Changing a nanobody against an XRE family transcriptional regulator

The target was an XRE family transcriptional regulator from Bacteroidota.

Target sequence: MESPSHLRHIGAMVKQAREYRGLSQEKLAENAALRRATIVDIELGKTNFEINTLVRIASALNFYLDVNLTPAD

Starting nanobody, numbered sequentially along its chain: QVQLVETGGGLVQAGGSLRLSCAASGNISSILSNGWFRQAPGKQRELVAAISRDGIKLYADSVKGRFTISRDNTKGSVYLQMNSLKPEDTAVYYCAAFVEGEDGYIKDYWGRGTQVTVSS

Backbone model:
């Protein structure tokens, strides 16, 4: 199974936010109570993470996560 | 290979609204994520809001519930609707795009910025 494109898109956003804060992957993982490898895999789009994991990352970066459903048509 | 131009800044009274626009040109199909950043005088630049290509959004706590980021996936245009503006929102606002390059390298592109001034 190839990685879904949304995982790659979200991963880039996480990397963008982390690098802007000047945090290493290790420091973000520490702040989010996650393993460093988890942060690495998320940023590369390699893992189907749970939504709560993304919420913890956003909180560790001092961001509010907003998810909306948009009609397809 | 991506050019970004911000518009919509200006002077507004506290409690007012502004809508910032970011026009993108060039290789917009390779954009993975967009963001709005701001920098106030004497302060470090901060990420205000980000949006993934699929529409997942992040907001700084300081703007939660007041600002909305959106993206037109066809044009690659990005918008920031700013409501209930406060003097502390005064800053130069920059639009950014994060692009997947060859070899998995991520490149960032920035606009020149647009001034937002909120008077009390």
């Amino acid at each position: 199974m190839e990685s879904p494109s949304h995982l790659r898109h979200i991963g880039a956003m996480v990397k963008q936010a982390r690098e802007y804060r000047g945090l290493s992957q290790e420091k973000l993982a520490e702040n989010a109570a996650l393993r460093r490898a988890t942060i690495v895999d998320i940023e590369l789009g390699k893992t189907n993470f749970e939504i709560n994991t993304l919420v913890r990352i956003a909180s560790a970066l001092n961001f509010y996560l907003d998810v909306n459903l948009t009609p397809a048509d | 290979q991506v050019q970004l131009v911000e518009t919509g800044g200006g002077l507004v009274q506290a409690g007012g609204s502004l809508r910032l626009s970011c026009a993108a040109s060039g290789n917009i199909s390779s954009i993975l994520s967009n963001g709005w950043f701001r920098q106030a005088p004497g302060k470090q630049r901060e990420l205000v809001a980000a949006i993934s290509r699929d529409g997942i959004k992040l907001y700084a706590d300081s703007v939660k519930g007041r600002f909305t980021i959106s993206r037109d996936n066809t044009k690659g245009s990005v918008y920031l609707q700013m409501n209930s503006l406060k003097p502390e929102d005064t800053a130069v606002y920059y639009c950014a795009a994060f692009v997947e390059g060859e070899d998995g390298y991520i490149k960032d592109y920035w606009g020149r910025g647009t001034q937002v001034t909120v008077s009390s």

Every structure and binding effect here was computed, and none was measured.

1. We began with Phe98Met + Ile106Asp in CDR3, where Phe98 lay against the target's Gln16 and Ile106 against its Lys15. All told, this variant was predicted to bind more strongly, and it became the template, our best design so far. Met98 reached target Ala12, Lys15 and Gln16, while Asp106 formed a salt bridge with target Arg8. Either the flexible methionine or the charge pair may have helped. Elsewhere, contacts with target Tyr20 shifted, and the binder's Asp108 came near target Glu19.

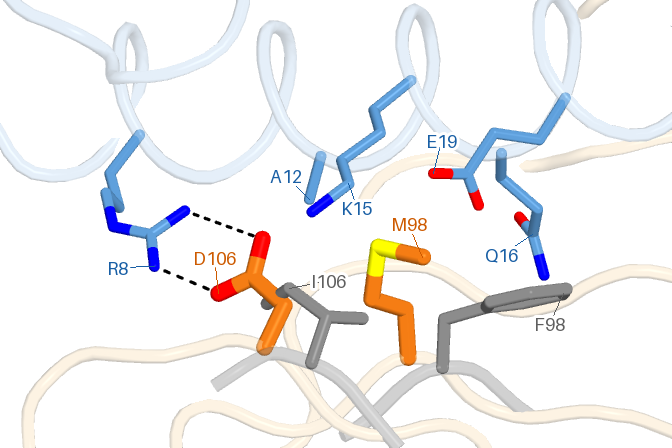
Phe98Met + Ile106Asp, with old side chains in gray, new ones in orange, and target Arg8, Ala12, Lys15, Gln16 and Glu19 in blue. Each close-up shows one of several predicted models, with close polar atoms joined by dashes; the text counts only contacts that most of the models share.

2. Next came Ala50Met + Asp54Leu in CDR2. Ala50 touched target Met13, and Asp54 met target His6 and hydrogen-bonded to His9. For this variant, we expected weaker binding than the template's. It could not be placed reliably on the target. Added bulk at either position was a possible cause.

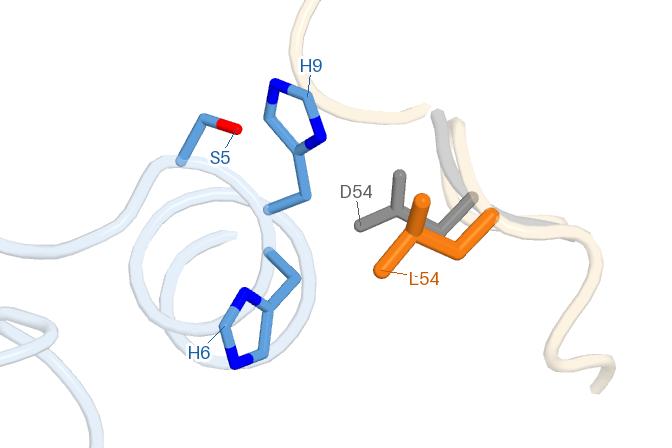
Asp54Leu beside target Ser5, His6 and His9.

3. Asp54His changed only the residue facing target His6 and His9. It likely disfavored complex formation, so the template stayed. There was no dependable structure to inspect, but a ring may have been too bulky beside those two histidines.

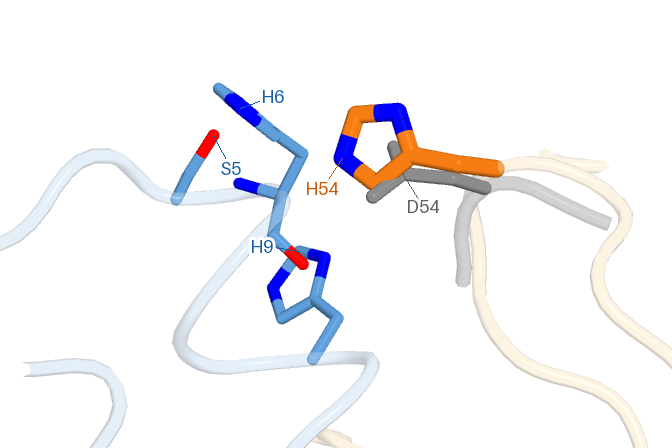
Asp54His with target Ser5, His6 and His9.

4. Ser52Thr + Leu58Asn altered two CDR2 residues that shared target Met13. Ser52 also touched the target's His9 and Ile10, and Leu58 its Phe63 and Leu65. Basically, the pair pushed predicted binding sharply downward. The binding geometry was uncertain. A polar asparagine may have suited that hydrophobic patch poorly, or threonine's branch may have crowded the target helix.

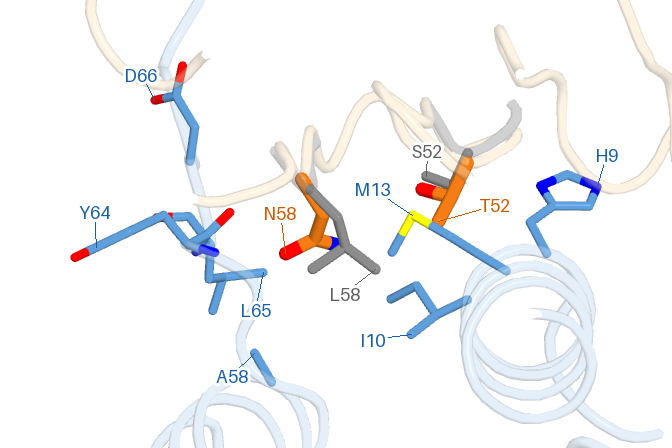
Ser52Thr + Leu58Asn laid onto the template's pose, near target His9, Ile10, Met13 and Leu65.

5. In Gly35Asp + Leu58Tyr, the CDR1 glycine had only grazed target Gln16, while the leucine had covered target Met13, Phe63 and Leu65. With these changes, modelled binding weakened greatly. No trustworthy complex emerged. Burying a charge at 35 and fitting a large ring at 58 were both plausible costs.

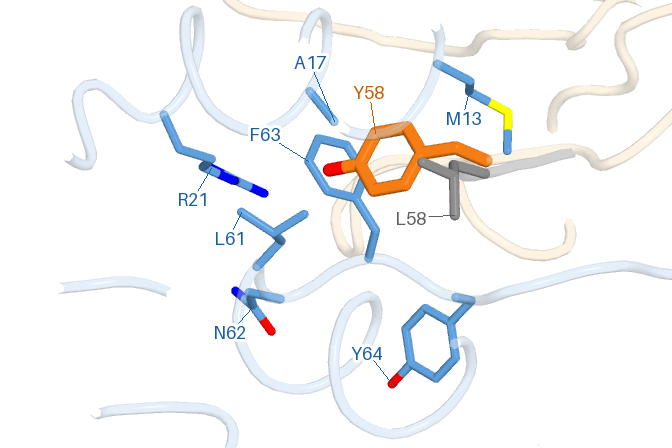
Leu58Tyr superimposed on the template's pose, near target Met13, Ala17 and Phe63.

6. Ser33Leu + Asp54Ala spanned two loops. In CDR1, Ser33 touched target Ala12 and Met13 and hydrogen-bonded to Gln16, while Asp54 faced target His6 and His9. The variant's predicted affinity decreased steeply. Its contacts could not be established. Both changes removed hydrogen-bonding side chains and leucine added bulk, but this design could not separate those effects.

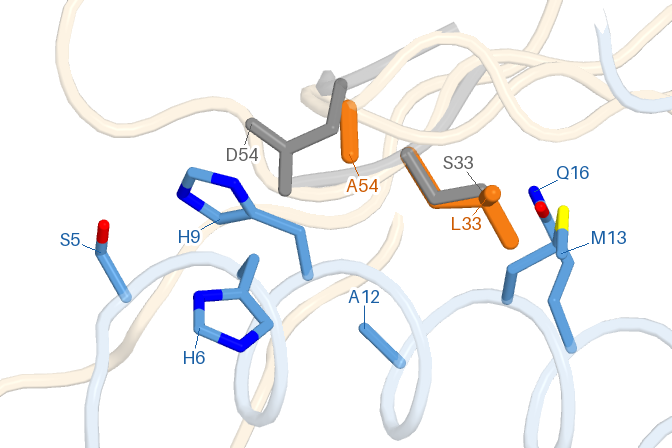
Ser33Leu + Asp54Ala laid onto the template's pose, with target His6, His9, Ala12, Met13 and Gln16.

7. Asp106Leu replaced a CDR3 salt-bridge partner of target Arg8. All told, the variant was predicted to bind about as well as the template, which we kept. Leu106 rested against target Ala12 and Lys15, and binder Asp108 was no longer close to target Glu19. Nonpolar contact and reduced repulsion may have offset the lost bridge.

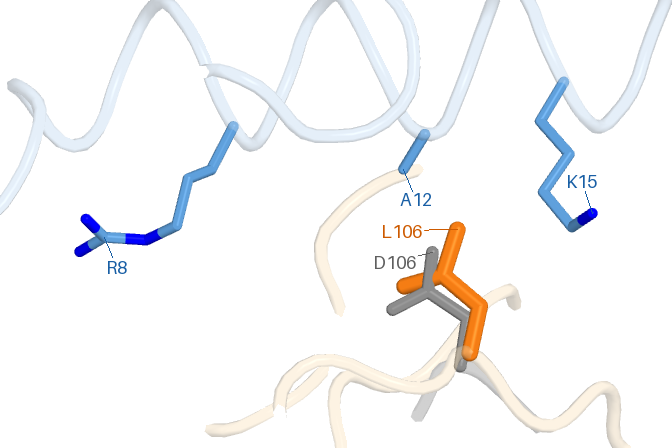
Asp106Leu with target Arg8, Ala12 and Lys15.

8. Gly35Asp + Leu58Ile returned to the glycine near target Gln16 and the leucine on target Met13, Phe63 and Leu65. Here we expected binding to be weaker than the template's. Again, no reliable placement was found. Isoleucine preserved hydrophobicity, which might explain a smaller loss than in design 5, but either its shape or the aspartate could have done the harm.

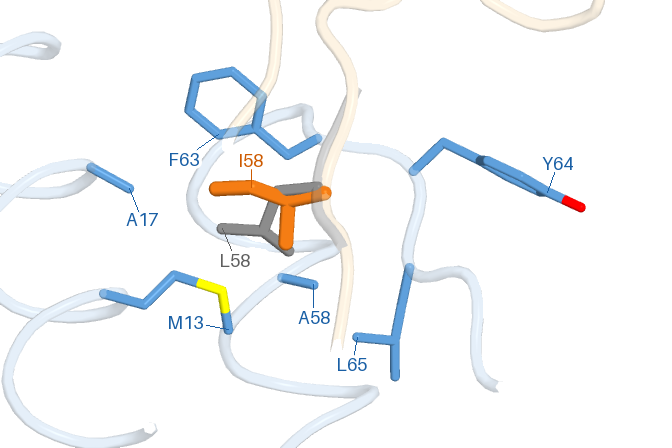
Leu58Ile near target Met13, Phe63 and Leu65.

9. Then came Ile56Met + Asp106Tyr. In CDR2, Ile56 touched target Ile10, Met13 and Val67, while Asp106 paired with target Arg8. The changes likely left complex formation unaffected, and neither was kept. Met56 added the target's Leu54 and Leu65 to its contacts. Tyr106 lay against target Arg8, Ala12 and Lys15, hydrogen-bonding to Arg8 and the backbone of target Glu43. These extra contacts perhaps only repaid the loss of the salt bridge.

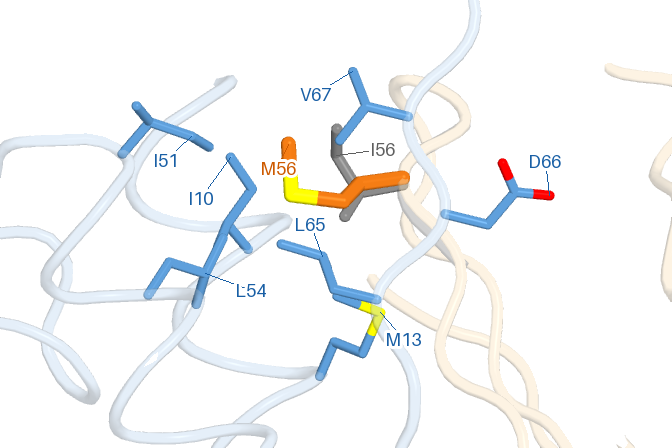
Ile56Met among target Ile10, Met13, Leu54, Leu65 and Val67.

10. Ser52Ala + Ile56Pro changed two residues on target Ile10 and Met13, with Ser52 also reaching the target's His9 and Ile56 its Val67. Basically, this pushed computed binding upward, and we had a new template. Ala52 kept the serine's contacts, whereas Pro56 touched only target Ile10, so contacts did not explain the gain. Alanine may have suited the nonpolar surroundings, or proline may have steadied the loop.

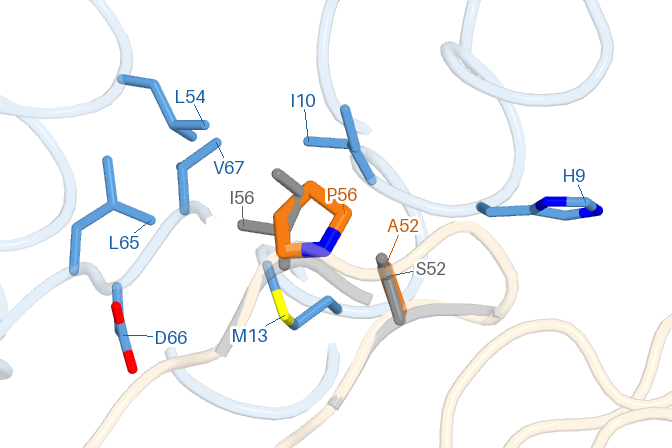
Ser52Ala + Ile56Pro with target His9, Ile10, Met13 and Val67.

11. Ile51Pro changed a CDR2 residue at the edge of contact with target Met13. With it, predicted binding weakened. Pro51 settled against Met13, but the binder's Ser33 and Ala50 lost that residue, and Ala52 lost target His9. Proline probably distorted the backbone supporting those neighbors.

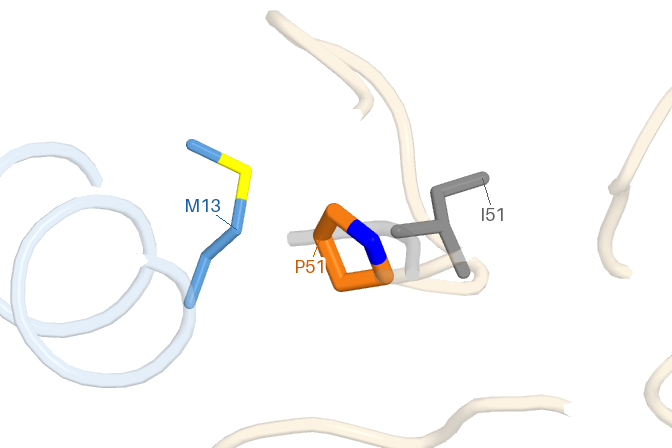
Ile51Pro beside target Met13.

12. Glu100Leu replaced a CDR3 residue that formed a salt bridge with target Arg8. The variant's modelled affinity was maintained, and the template stood. Leu100 hardly reached Arg8, suggesting that this bridge contributed little, as is common for charge pairs exposed to water.

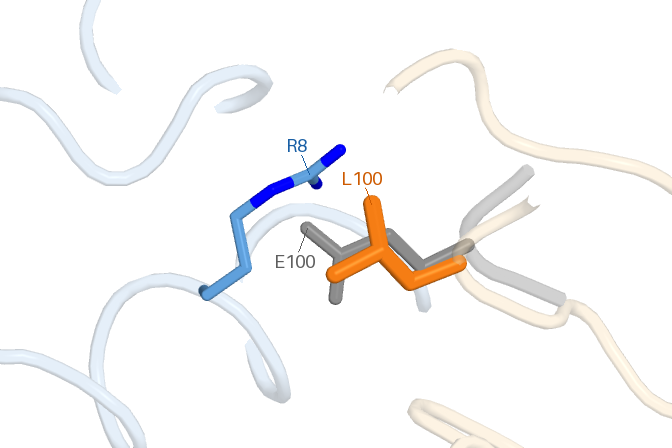
Glu100Leu beside target Arg8.

13. Gly55Arg + Tyr59Phe took us back to CDR2. Gly55 brushed target Asp66, while Tyr59 lay along the target strand, joined to its Tyr64 by a backbone hydrogen bond. All told, this variant was predicted to bind far more weakly. Its position on the target was unresolved. Phenylalanine can make the same backbone bond, so a loop needing glycine was one plausible explanation, though neither change was tested alone.

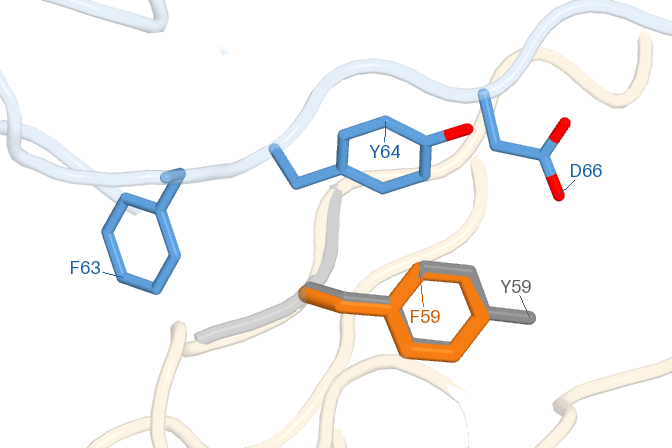
Tyr59Phe with target Phe63, Tyr64 and Asp66.

14. Asp108Lys reversed the charge of the CDR3 residue lying near target Glu19. For this variant, we expected much stronger binding, and it became the template. Lys108 formed a salt bridge with Glu19, although binder Met98 lost contact with target Ala12. Turning repulsion into attraction most likely accounted for the gain.

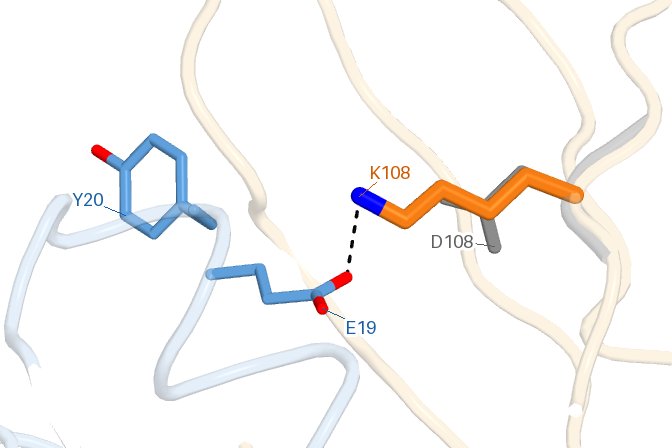
Asp108Lys with target Glu19 and Tyr20.

15. In Asp54Leu + Tyr59Phe, the aspartate had hydrogen-bonded to the target's His9 and His6 backbone, and the tyrosine had bonded to its Tyr64 backbone and touched its Asp66. The pair likely disfavored complex formation. Phe59 kept those contacts and also leaned on target Tyr64, but the binder's Leu54 only skimmed His9. That pointed toward a poor fit at 54, without excluding a cost from losing the tyrosine hydroxyl.

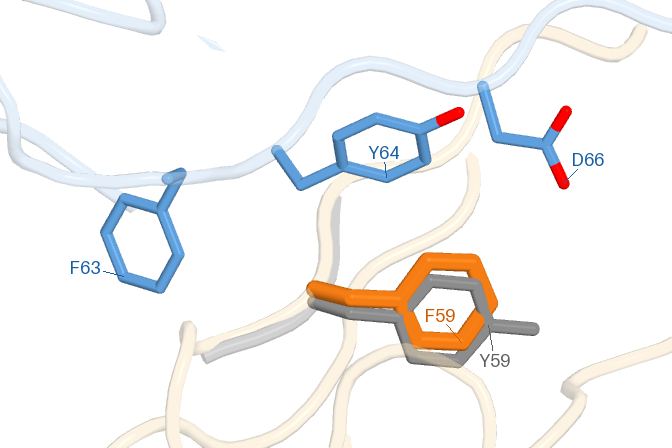
Tyr59Phe alongside target Phe63, Tyr64 and Asp66.

16. Glu100Leu came up again on the newer template, where Glu100 lay against target Arg8 and formed a salt bridge with it. Basically, predicted binding stayed put, and so did the template. Leu100 made only glancing contact with Arg8, while binder Asp106 gained a salt bridge with target Lys15, which may have compensated.

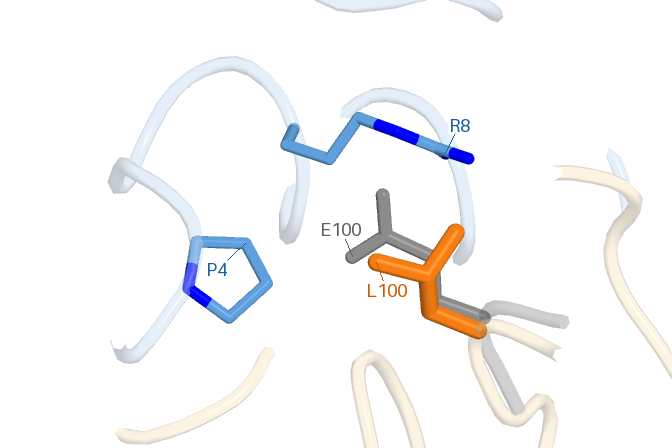
Glu100Leu with target Pro4 and Arg8.

17. Ala52Gln changed the CDR2 residue touching target His9, Ile10 and Met13. With this change, computed binding weakened severely. No credible arrangement of the complex was found. A long, polar side chain probably had no room so close to the helix.

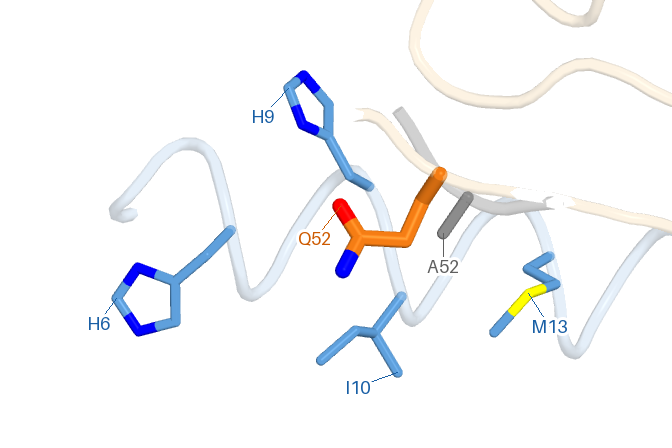
Ala52Gln among target His6, His9, Ile10 and Met13.

18. Asp54Ala, now alone, replaced the aspartate that hydrogen-bonded to the target's His9 and His6 backbone. The variant's predicted affinity increased, making it the template. Ala54 still touched both histidines and made a backbone hydrogen bond to His9, while binder Pro56 gained target Val67. Given the histidine and leucine variants, small size seemed to matter more here than charge. This also cast suspicion on Ser33Leu in design 6, although that template differed.

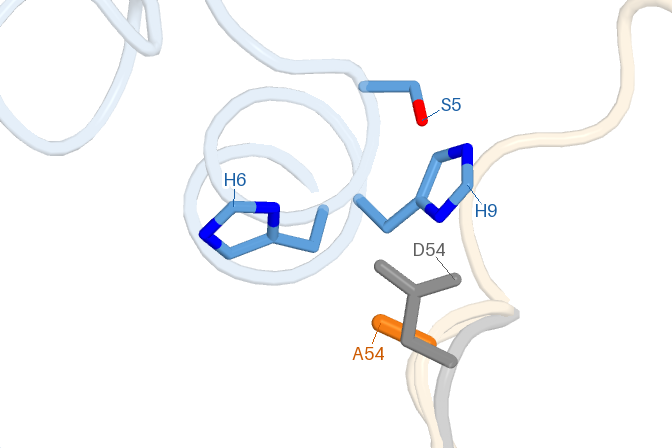
Asp54Ala beside target Ser5, His6 and His9.

19. Ser33Pro changed the CDR1 serine that touched target Ala12 and Met13 and hydrogen-bonded to Gln16. All told, the variant was predicted to bind much more weakly, and it was not kept. Its placement was unreliable. Proline lacks both the hydroxyl and the backbone NH, so lost hydrogen bonding or a bent loop may have been responsible.

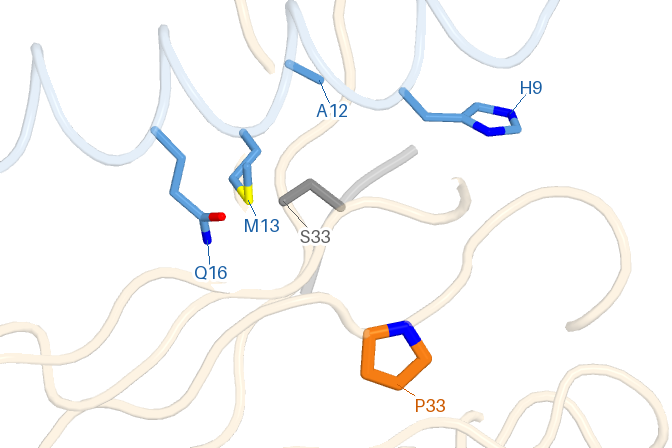
Ser33Pro overlaid on the template's pose, with target His9, Ala12, Met13 and Gln16.

The best overall was design 18, predicted to bind far more strongly than the starting nanobody, with a confidently modelled interface. It carried Ser52Ala + Asp54Ala + Ile56Pro + Phe98Met + Ile106Asp + Asp108Lys.

Final sequence: QVQLVETGGGLVQAGGSLRLSCAASGNISSILSNGWFRQAPGKQRELVAAIARAGPKLYADSVKGRFTISRDNTKGSVYLQMNSLKPEDTAVYYCAAMVEGEDGYDKKYWGRGTQVTVSS

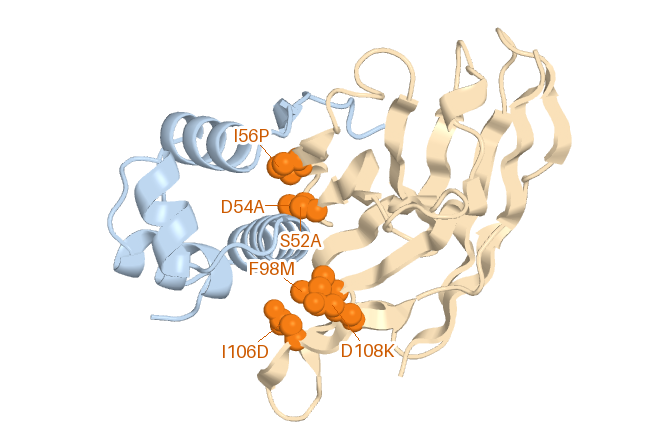
The whole final complex, with the target in pale blue, the binder in pale orange and side chains that differ from the start as orange spheres.

So what did this target want? The predictions favored a CDR2 fitted closely against the target's His6, His9, Ile10 and Met13, with alanines at binder positions 50, 52 and 54. Pro56 belonged to that fit, though its benefit was never separated from Ala52's. Binder Leu58 covered the hydrophobic patch of Met13, Phe63 and Leu65, while the backbones of 57 and 59 paired with the target strand. Binder Ser33 supplied a small hydrogen-bonding partner for target Gln16, and framework Phe37 and Leu47 gave target Tyr20 a nonpolar surface.

In CDR3, the clearest predicted preference was a positive charge at 108, opposite target Glu19. Met98 lay along the helix, while 100 and 106 tolerated uncharged replacements. The predictions argued against an acid at 108, bulk at 52 or 54, and proline at 33 or 51. Changes at binder Gly35, Ala50, Gly55, Leu58 and Tyr59 also fared poorly, but only ever came in pairs, so those cautions were less certain.